# Reshaping a minibinder against a bacterial chitooligosaccharide deacetylase

The surface this binder covers on a bacterial chitooligosaccharide deacetylase is built mostly from loops, with smaller contributions from helices and strands. It mixes charged side chains, hydrogen-bonding groups and aromatic rings. Every structure and outcome here is computed, with changes in binding inferred from modelled complexes rather than measured.

The target sequence: MGRITLTFDNGPEPEMTSLVLDVLRKQAVQATFFVIGRNLERPGARAVVERARAEGHWIGNHSFTHRISLGNAPTDSFFDDEVSRTFDALGDLAHPDRLFRPFCNAGLIDHQLFRKADIRKMSDAKITCVLFNSVPRDWEHADAWVNRALSELTTKPWTTIVLHDIYGYPDGVDVRSMLQLDRFMSLAKEQGHEFLQEFSPDCVPIRRGDICFDIQSLAN

The starting 64-residue binder: MKKLRFKTREGFKEFELDENVFDELVYLAERIYDKENADKLFEVAEENGVSEDELDRIIDMVNV

Backbone model:
Amino acid sequence: MGRITLTFDNGPEPEMTSLVLDVLRKQAVQATFFVIGRNLERPGARAVVERARAEGHWIGNHSFTHRISLGNAPTDSFFDDEVSRTFDALGDLAHPDRLFRPFCNAGLIDHQLFRKADIRKMSDAKITCVLFNSVPRDWEHADAWVNRALSELTTKPWTTIVLHDIYGYPDGVDVRSMLQLDRFMSLAKEQGHEFLQEFSPDCVPIRRGDICFDIQSLAN
Amino acid sequence: MKKLRFKTREGFKEFELDENVFDELVYLAERIYDKENADKLFEVAEENGVSEDELDRIIDMVNV
């Protein structure tokens, strides 16, 4: 029995994000969506993010392009081009604590996440950096992620899980992993777990610009 | 052969990729942090007719 914080990366995708929102409303759970700034240009994208905000979910920043980590920045302006630009595109949709989840290469939390200068930039910009402690790989198999996620809930008192409100790539079939979200949430509740919106402290190295614990290992 | 179906800016697209090509794209996308792998990723995608939208989806699929 523990606490679960739901987070969704790499959206918005209007159909998939709407499906997730419908499940969250049914389950009476609020979550956080870390949005790729480029995706806001999709038809219907802003409207679904507006719906998410109106239904009490938090909206965060997941870089503008989601192609290269800040730690591997090709230019000096990369932080502005990826992070600042996305906050500008989100405007008032973004949570006031300026929630940001960096591009994490294949779910790795290591020295490639940031350059050392990015830590100062996040601090100066009053950014809340939100990481994760569970990645069930919901993109690999339509329903196998559910058992992996449930298993990981038993290993820690507070799980900040990363799921994705985008399409998956099944073997020869377009299968939407989020069709299993309602089943996951129901099973987790039956096992005595509690859903909440706040993040586990071990996943928030920077809160509103204040460094909460040493993150030098996450920077080049 | 793998059949891939996903929503793009232009609607639903479906295409077939050689399984080895798909596996290579996934392998390279998981290692996009390395410039040589990133360059190879875009090269392999272009050689096999994978659009920018389709490649963005593969990158998004395997990176958090």

At the start, the binder's third helix forms salt bridges with target Glu13, Arg38 and Arg67. Its tail, Asn63 and Val64, lies along the target loop around Cys104, while the loop after its first helix meets target Asn72 and Asn105. Each mutant is made from the best design so far and compared with it.

## R5H, I59K and V62I

With R5H, I59K and V62I, predicted affinity is lower, and the replacements are dropped. Binder Arg5, in the first strand, had a salt bridge with target Asp174. In the third helix, Ile59 rested against target Phe103, and Val62 grazed Ala106 and Trp139. A charged lysine may suit that aromatic neighbour poorly, but the mutant cannot be placed reliably enough to tell.

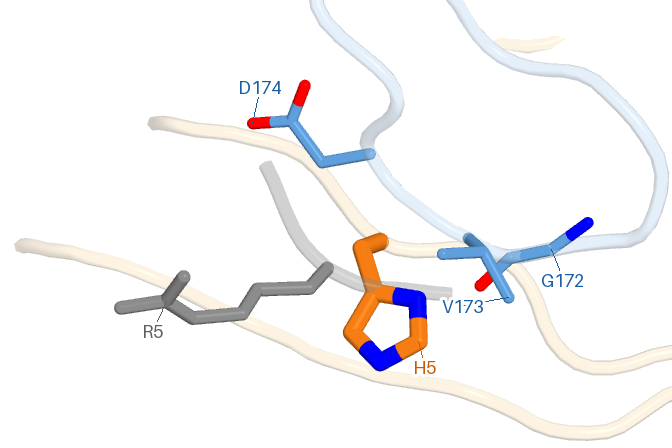
R5H near target Val173 and Asp174, with the old side chain gray, the new one orange and target residues blue, as in all close-ups. Each close-up shows one of several predicted models, with close polar atoms joined by dashes; the discussion ignores those that don't recur across predictions.

## R5D and Y33T

R5D and Y33T together improve the modelled interface, and both carry forward. Binder Asp5 gives up the salt bridge and only brushes target Pro170 and Gly172, so that bridge appears dispensable. In the binder's loop, Thr33 keeps a backbone hydrogen bond to target Asn72 and hydrogen-bonds to Asn105 and Gln112, which the tyrosine leaned against. A small hydroxyl-bearing side chain plausibly suits these amides, though neither replacement is tested alone.

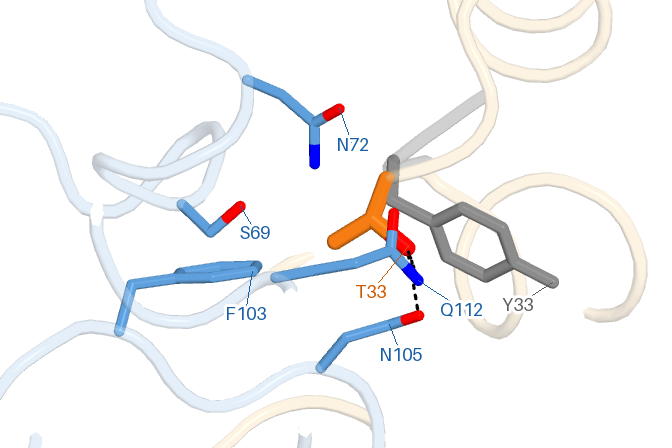
Y33T among target Asn72, Asn105 and Gln112.

## M61S and V64I

The mutant carrying M61S and V64I scores far below the best design so far, and its placement is uncertain. Binder Met61, in the third helix, lay across target Gly168, Tyr169 and Pro170, while terminal Val64 nestled among Gly107, Phe132, Trp139 and Val162. Serine would cover much less surface, and isoleucine might crowd the pocket.

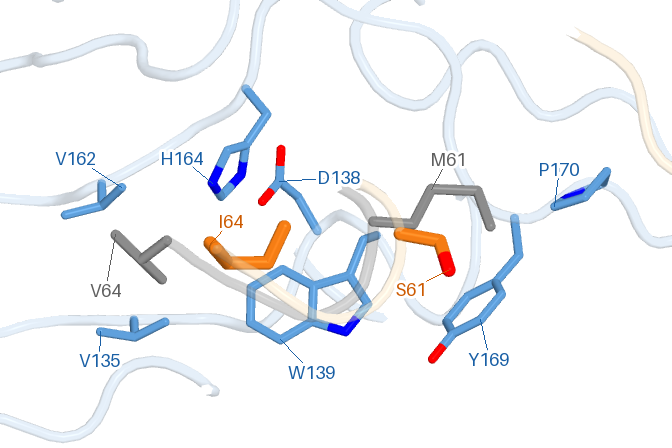
V64I and M61S laid onto the earlier design's pose, near target Trp139, Val162 and Tyr169.

## K7L, T8Y and R57M

K7L, T8Y and R57M lower predicted affinity and leave the pose in doubt. Binder Lys7, in the first strand, touched target Glu13 and Tyr167, and Thr8 in the following loop skimmed Arg42. Third-helix Arg57 hydrogen-bonded to the backbone of target Tyr167 and Gly168. Methionine cannot donate those bonds, but the cause remains unresolved.

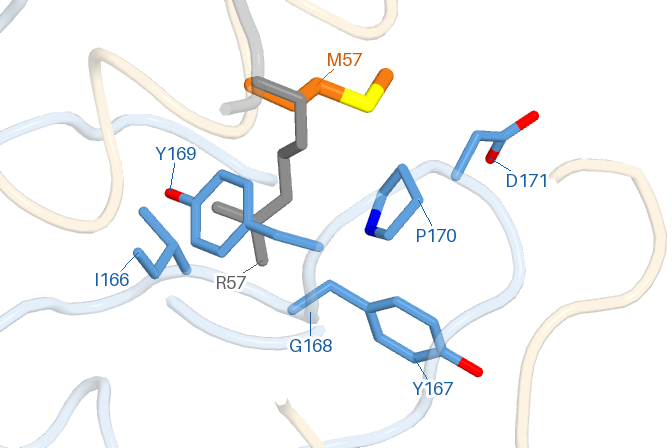
R57M beside target Ile166, Tyr167 and Gly168.

## I32L, E52L and N63V

Combining I32L, E52L and N63V makes the modelled interface deteriorate sharply, with no trustworthy pose. Binder loop residue Ile32 sat against target Phe103, and third-helix Glu52 paired with Arg67. In the tail, Asn63 hydrogen-bonded to target Asn105 and the Ala106 backbone. Leucine and valine side chains cannot supply those polar links, a likely cost.

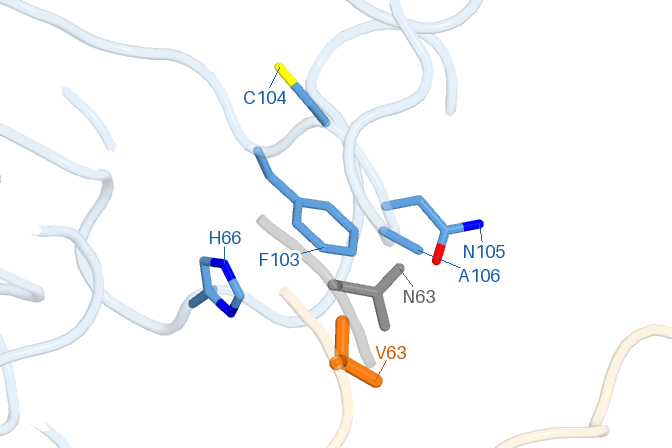
N63V near target Phe103, Asn105 and Ala106.

## I32L, T33I and N63Y

For I32L, T33I and N63Y, predicted affinity is much lower, and the binder's position is again unclear. Ile33 lacks the hydroxyl that Thr33 offered target Asn105 and Gln112, and tyrosine is far bulkier than binder Asn63. Disrupted hydrogen bonding is a reasonable guess, although I32L, shared with the previous mutant, could also be responsible.

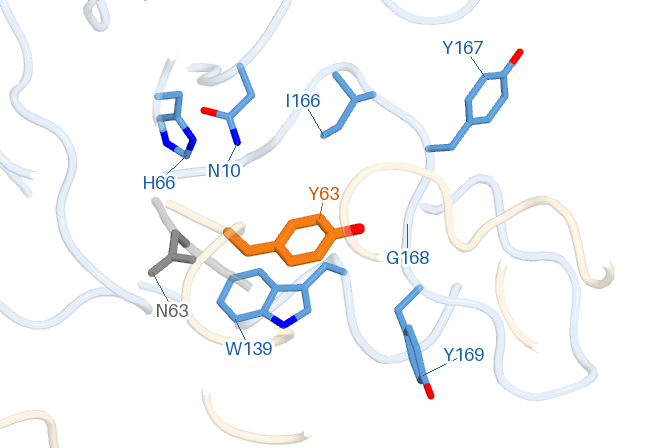
N63Y with target Asn10, His66 and Trp139.

## V21P, K35Q and A38M

With V21P, K35Q and A38M, predicted affinity is much higher, and all are kept. None of these binder positions held a lasting target contact before, and Pro21 in the first helix still has none. In the second helix, Gln35 now meets target Pro74, and Met38 lies against Arg67 and Ile68. Methionine's flexible, nonpolar chain seems well matched to isoleucine and the hydrocarbon stem of arginine.

Elsewhere, binder Arg9 gains a hydrogen bond to target Asn105 and Glu30 a salt bridge with Arg137, while Leu4 and Lys7 leave target Pro170 and Tyr167. The gain cannot be assigned to any one replacement.

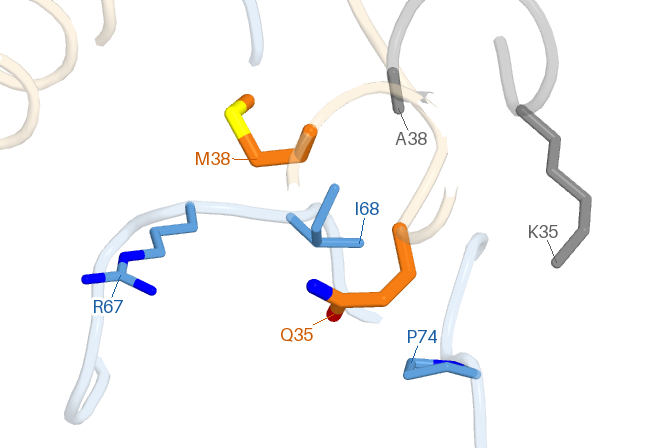
A38M and K35Q beside target Arg67, Ile68 and Pro74.

## M38K and I58V

M38K plus I58V scores far below the new best design so far and yields no dependable pose. Binder Lys38 would bring positive charge toward target Arg67, where methionine lay uncharged. In the third helix, valine shortens Ile58, which touched target Tyr169. Both repulsion and lost packing could contribute.

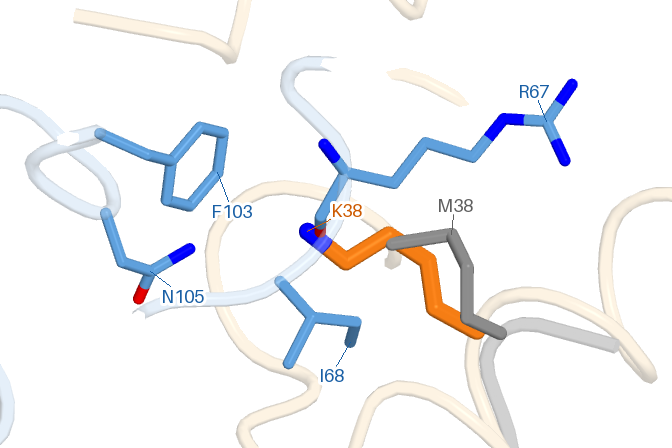
M38K laid onto the earlier design's pose, near target Arg67 and Ile68.

## R9K, F42M and R57H

The modelled interface deteriorates greatly under R9K, F42M and R57H. In the binder's first loop, Lys9 loses arginine's hold on target Asn105 and Leu108. In the second helix, Met42 loses phenylalanine's contact with target Arg67, perhaps because a flat ring suits arginine better. Binder His57 trades a salt bridge with target Glu13 for contact with Tyr167, and the Glu30 bridge to target Arg137 also disappears.

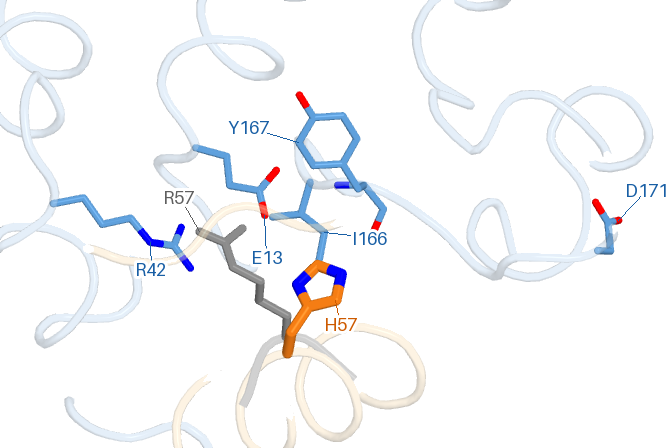
R57H near target Glu13, Arg42 and Tyr167.

## F22Y and R57E

F22Y with R57E leaves predicted affinity about unchanged, so neither is adopted. In the binder's first helix, Tyr22 stays against target Tyr169 and swaps Pro170 for Asp171. Binder Glu57 makes no lasting contact, shedding both arginine's salt bridge with target Glu13 and its unfavorable closeness to Arg42. Those effects may cancel, suggesting that Arg57 is not essential.

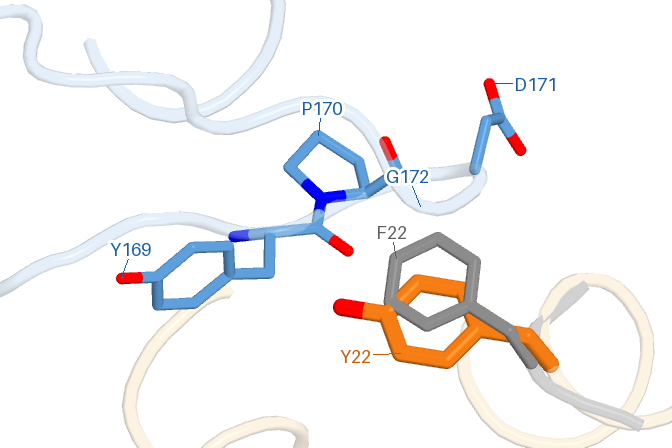
F22Y beside target Tyr169, Pro170 and Asp171.

## F22Y and A29M

Paired with A29M, F22Y scores below the best design so far. Binder Tyr22 again keeps target Tyr169 and loses Pro170. Met29, also in the first helix, only grazes target Asn105, as alanine did, while binder Met38 slips off Arg67. The previous mutant casts some suspicion on A29M, though its own contacts offer no explanation.

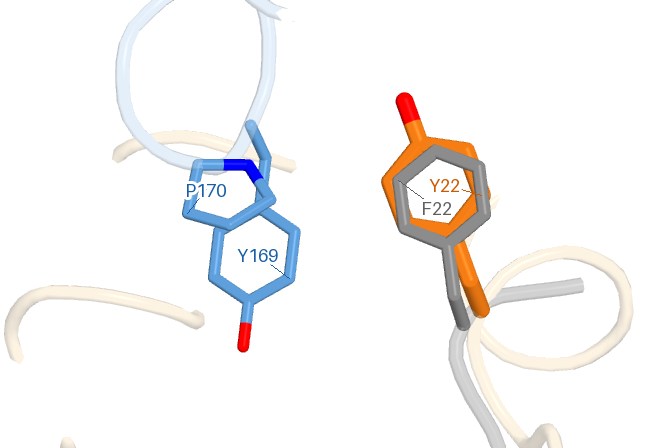
F22Y with target Tyr169 and Pro170.

## Q35L, V62I and V64D

Predicted affinity falls with Q35L, V62I and V64D. Binder Leu35 adds target Ile68 to its Pro74 contact, and Ile62 settles against Trp139. Terminal Asp64 gains hydrogen bonds, including one to target His164, but leaves Trp139 and Val162 and approaches the like-charged Asp9. Placing a carboxylate in this largely nonpolar pocket probably costs more than the new bonds repay.

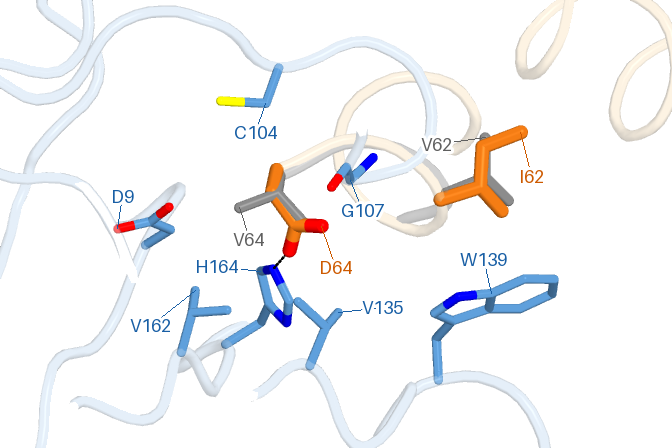
V64D and V62I near target Asp9, Trp139, Val162 and His164.

## R31K, Q35R and F42M

R31K, Q35R and F42M give a mutant that scores far below the best design so far. Binder Lys31, ending the first helix, skims target Asn105 just as arginine did. Arg35 keeps target Pro74 and adds a hydrogen bond to the Ala73 backbone, but Met42 hardly reaches Arg67. Both mutants containing F42M weaken that contact, which hints that the ring matters without isolating it.

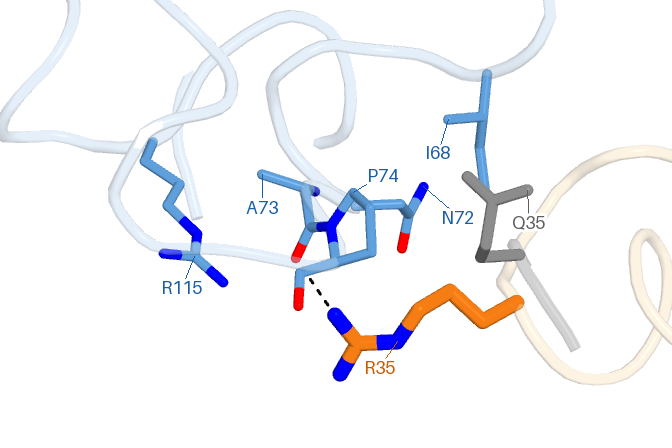
Q35R beside target Ala73 and Pro74.

## F22K, T33D and N63R

After F22K, T33D and N63R, predicted affinity is much lower. Binder Lys22 keeps target Tyr169 but loses Pro170, while Asp33 adds hydrogen bonds to Ser69 and Asn72. Binder Arg63 turns toward target His66 and Arg67, abandoning asparagine's bonds to Asn105 and Ala106. Binder Glu30 loses its hold there too, so the new bonds may be poor compensation for releasing that loop.

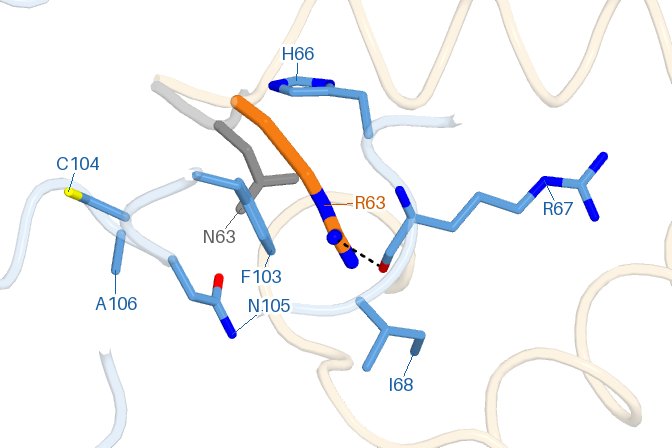
N63R among target His66, Arg67, Phe103 and Asn105.

## R9A, F22L and D60W

R9A, F22L and D60W cause the modelled interface to deteriorate severely. Binder Ala9 no longer reaches target Asn105 or Leu108, and Leu22 loses Pro170. Third-helix Trp60 spreads onto target Ile36, Asn39 and Arg42, but forfeits aspartate's salt bridge with Arg38 and hydrogen bond to His66. This polar spot seems to favor matching charge over extra bulk.

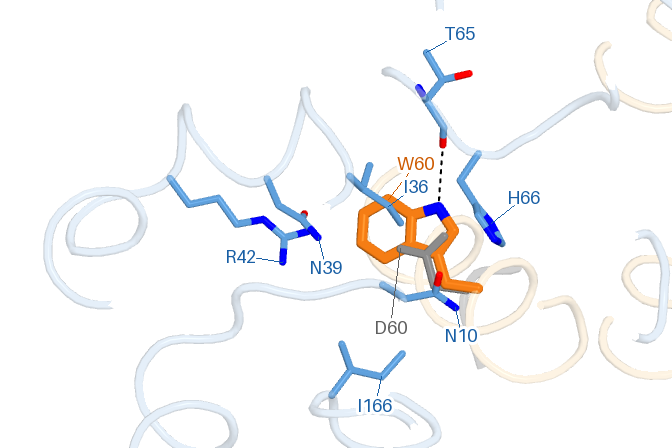
D60W among target Asn10, Ile36, Asn39, Arg42 and His66.

## M38Y and I58L

With M38Y and I58L, predicted affinity is far lower. Binder Tyr38 hydrogen-bonds to target Arg67 but loses Ile68, which binder Gln35 now touches. Leu58 still meets target Tyr169, while binder Ile59 comes away from Arg67. A rigid ring may fit less well than methionine, but these modest shifts do not fully explain so large a drop.

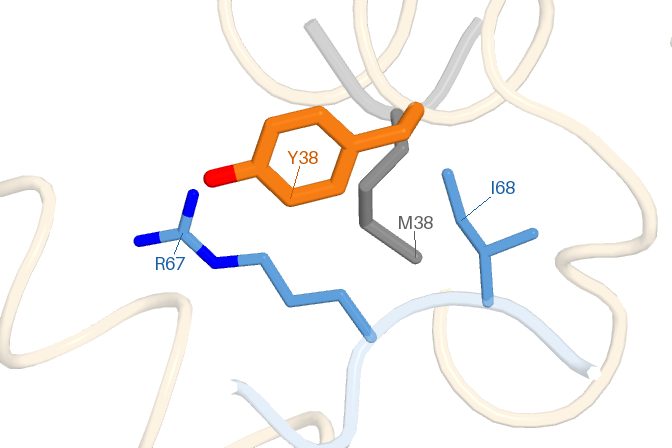
M38Y beside target Arg67 and Ile68.

## What this target wants

The best design overall carries R5D, Y33T, V21P, K35Q and A38M. It scores far above the start, and its interface is predicted with confidence.

Its sequence: MKKLDFKTREGFKEFELDENPFDELVYLAERITDQENMDKLFEVAEENGVSEDELDRIIDMVNV

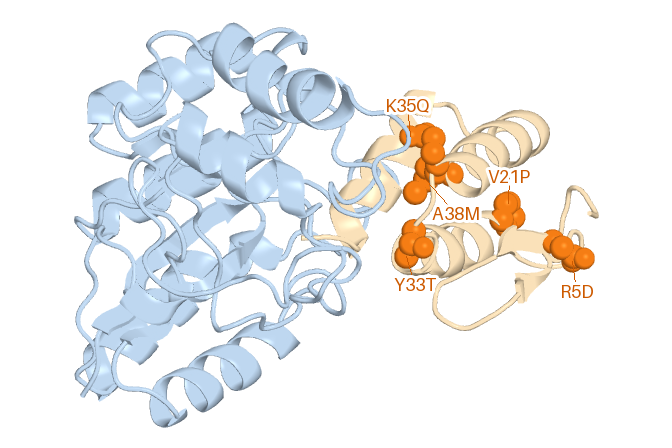
The whole final complex, with the target pale blue, the binder pale orange and side chains that differ from the start as orange spheres.

Because replacements always came in groups, these preferences are inferences. The predictions favor a binder tail with compact, nonpolar Val64 among target Phe132, Trp139 and Val162, and a small amide at 63 bonding to target Asn105 and Ala106. Binder Arg9 and Glu30 add hydrogen bonds to Asn105, and Thr33 holds target Asn72 through its backbone.

Around target Arg38 and Arg67, the models favor acidic side chains at binder positions 52, 56 and 60. They also favor nonpolar cover for Arg67 and Ile68, from flexible Met38, aromatic Phe42 and Ile59, with Gln35 reaching target Pro74. On the other flank, binder Phe22 and Ile58 cover target Tyr169, and Met61 meets Trp139.

The predictions argue against negative charge at binder position 64, positive charge at 38, bulky or nonpolar residues at 63, and trading the acid at 60 for a large ring.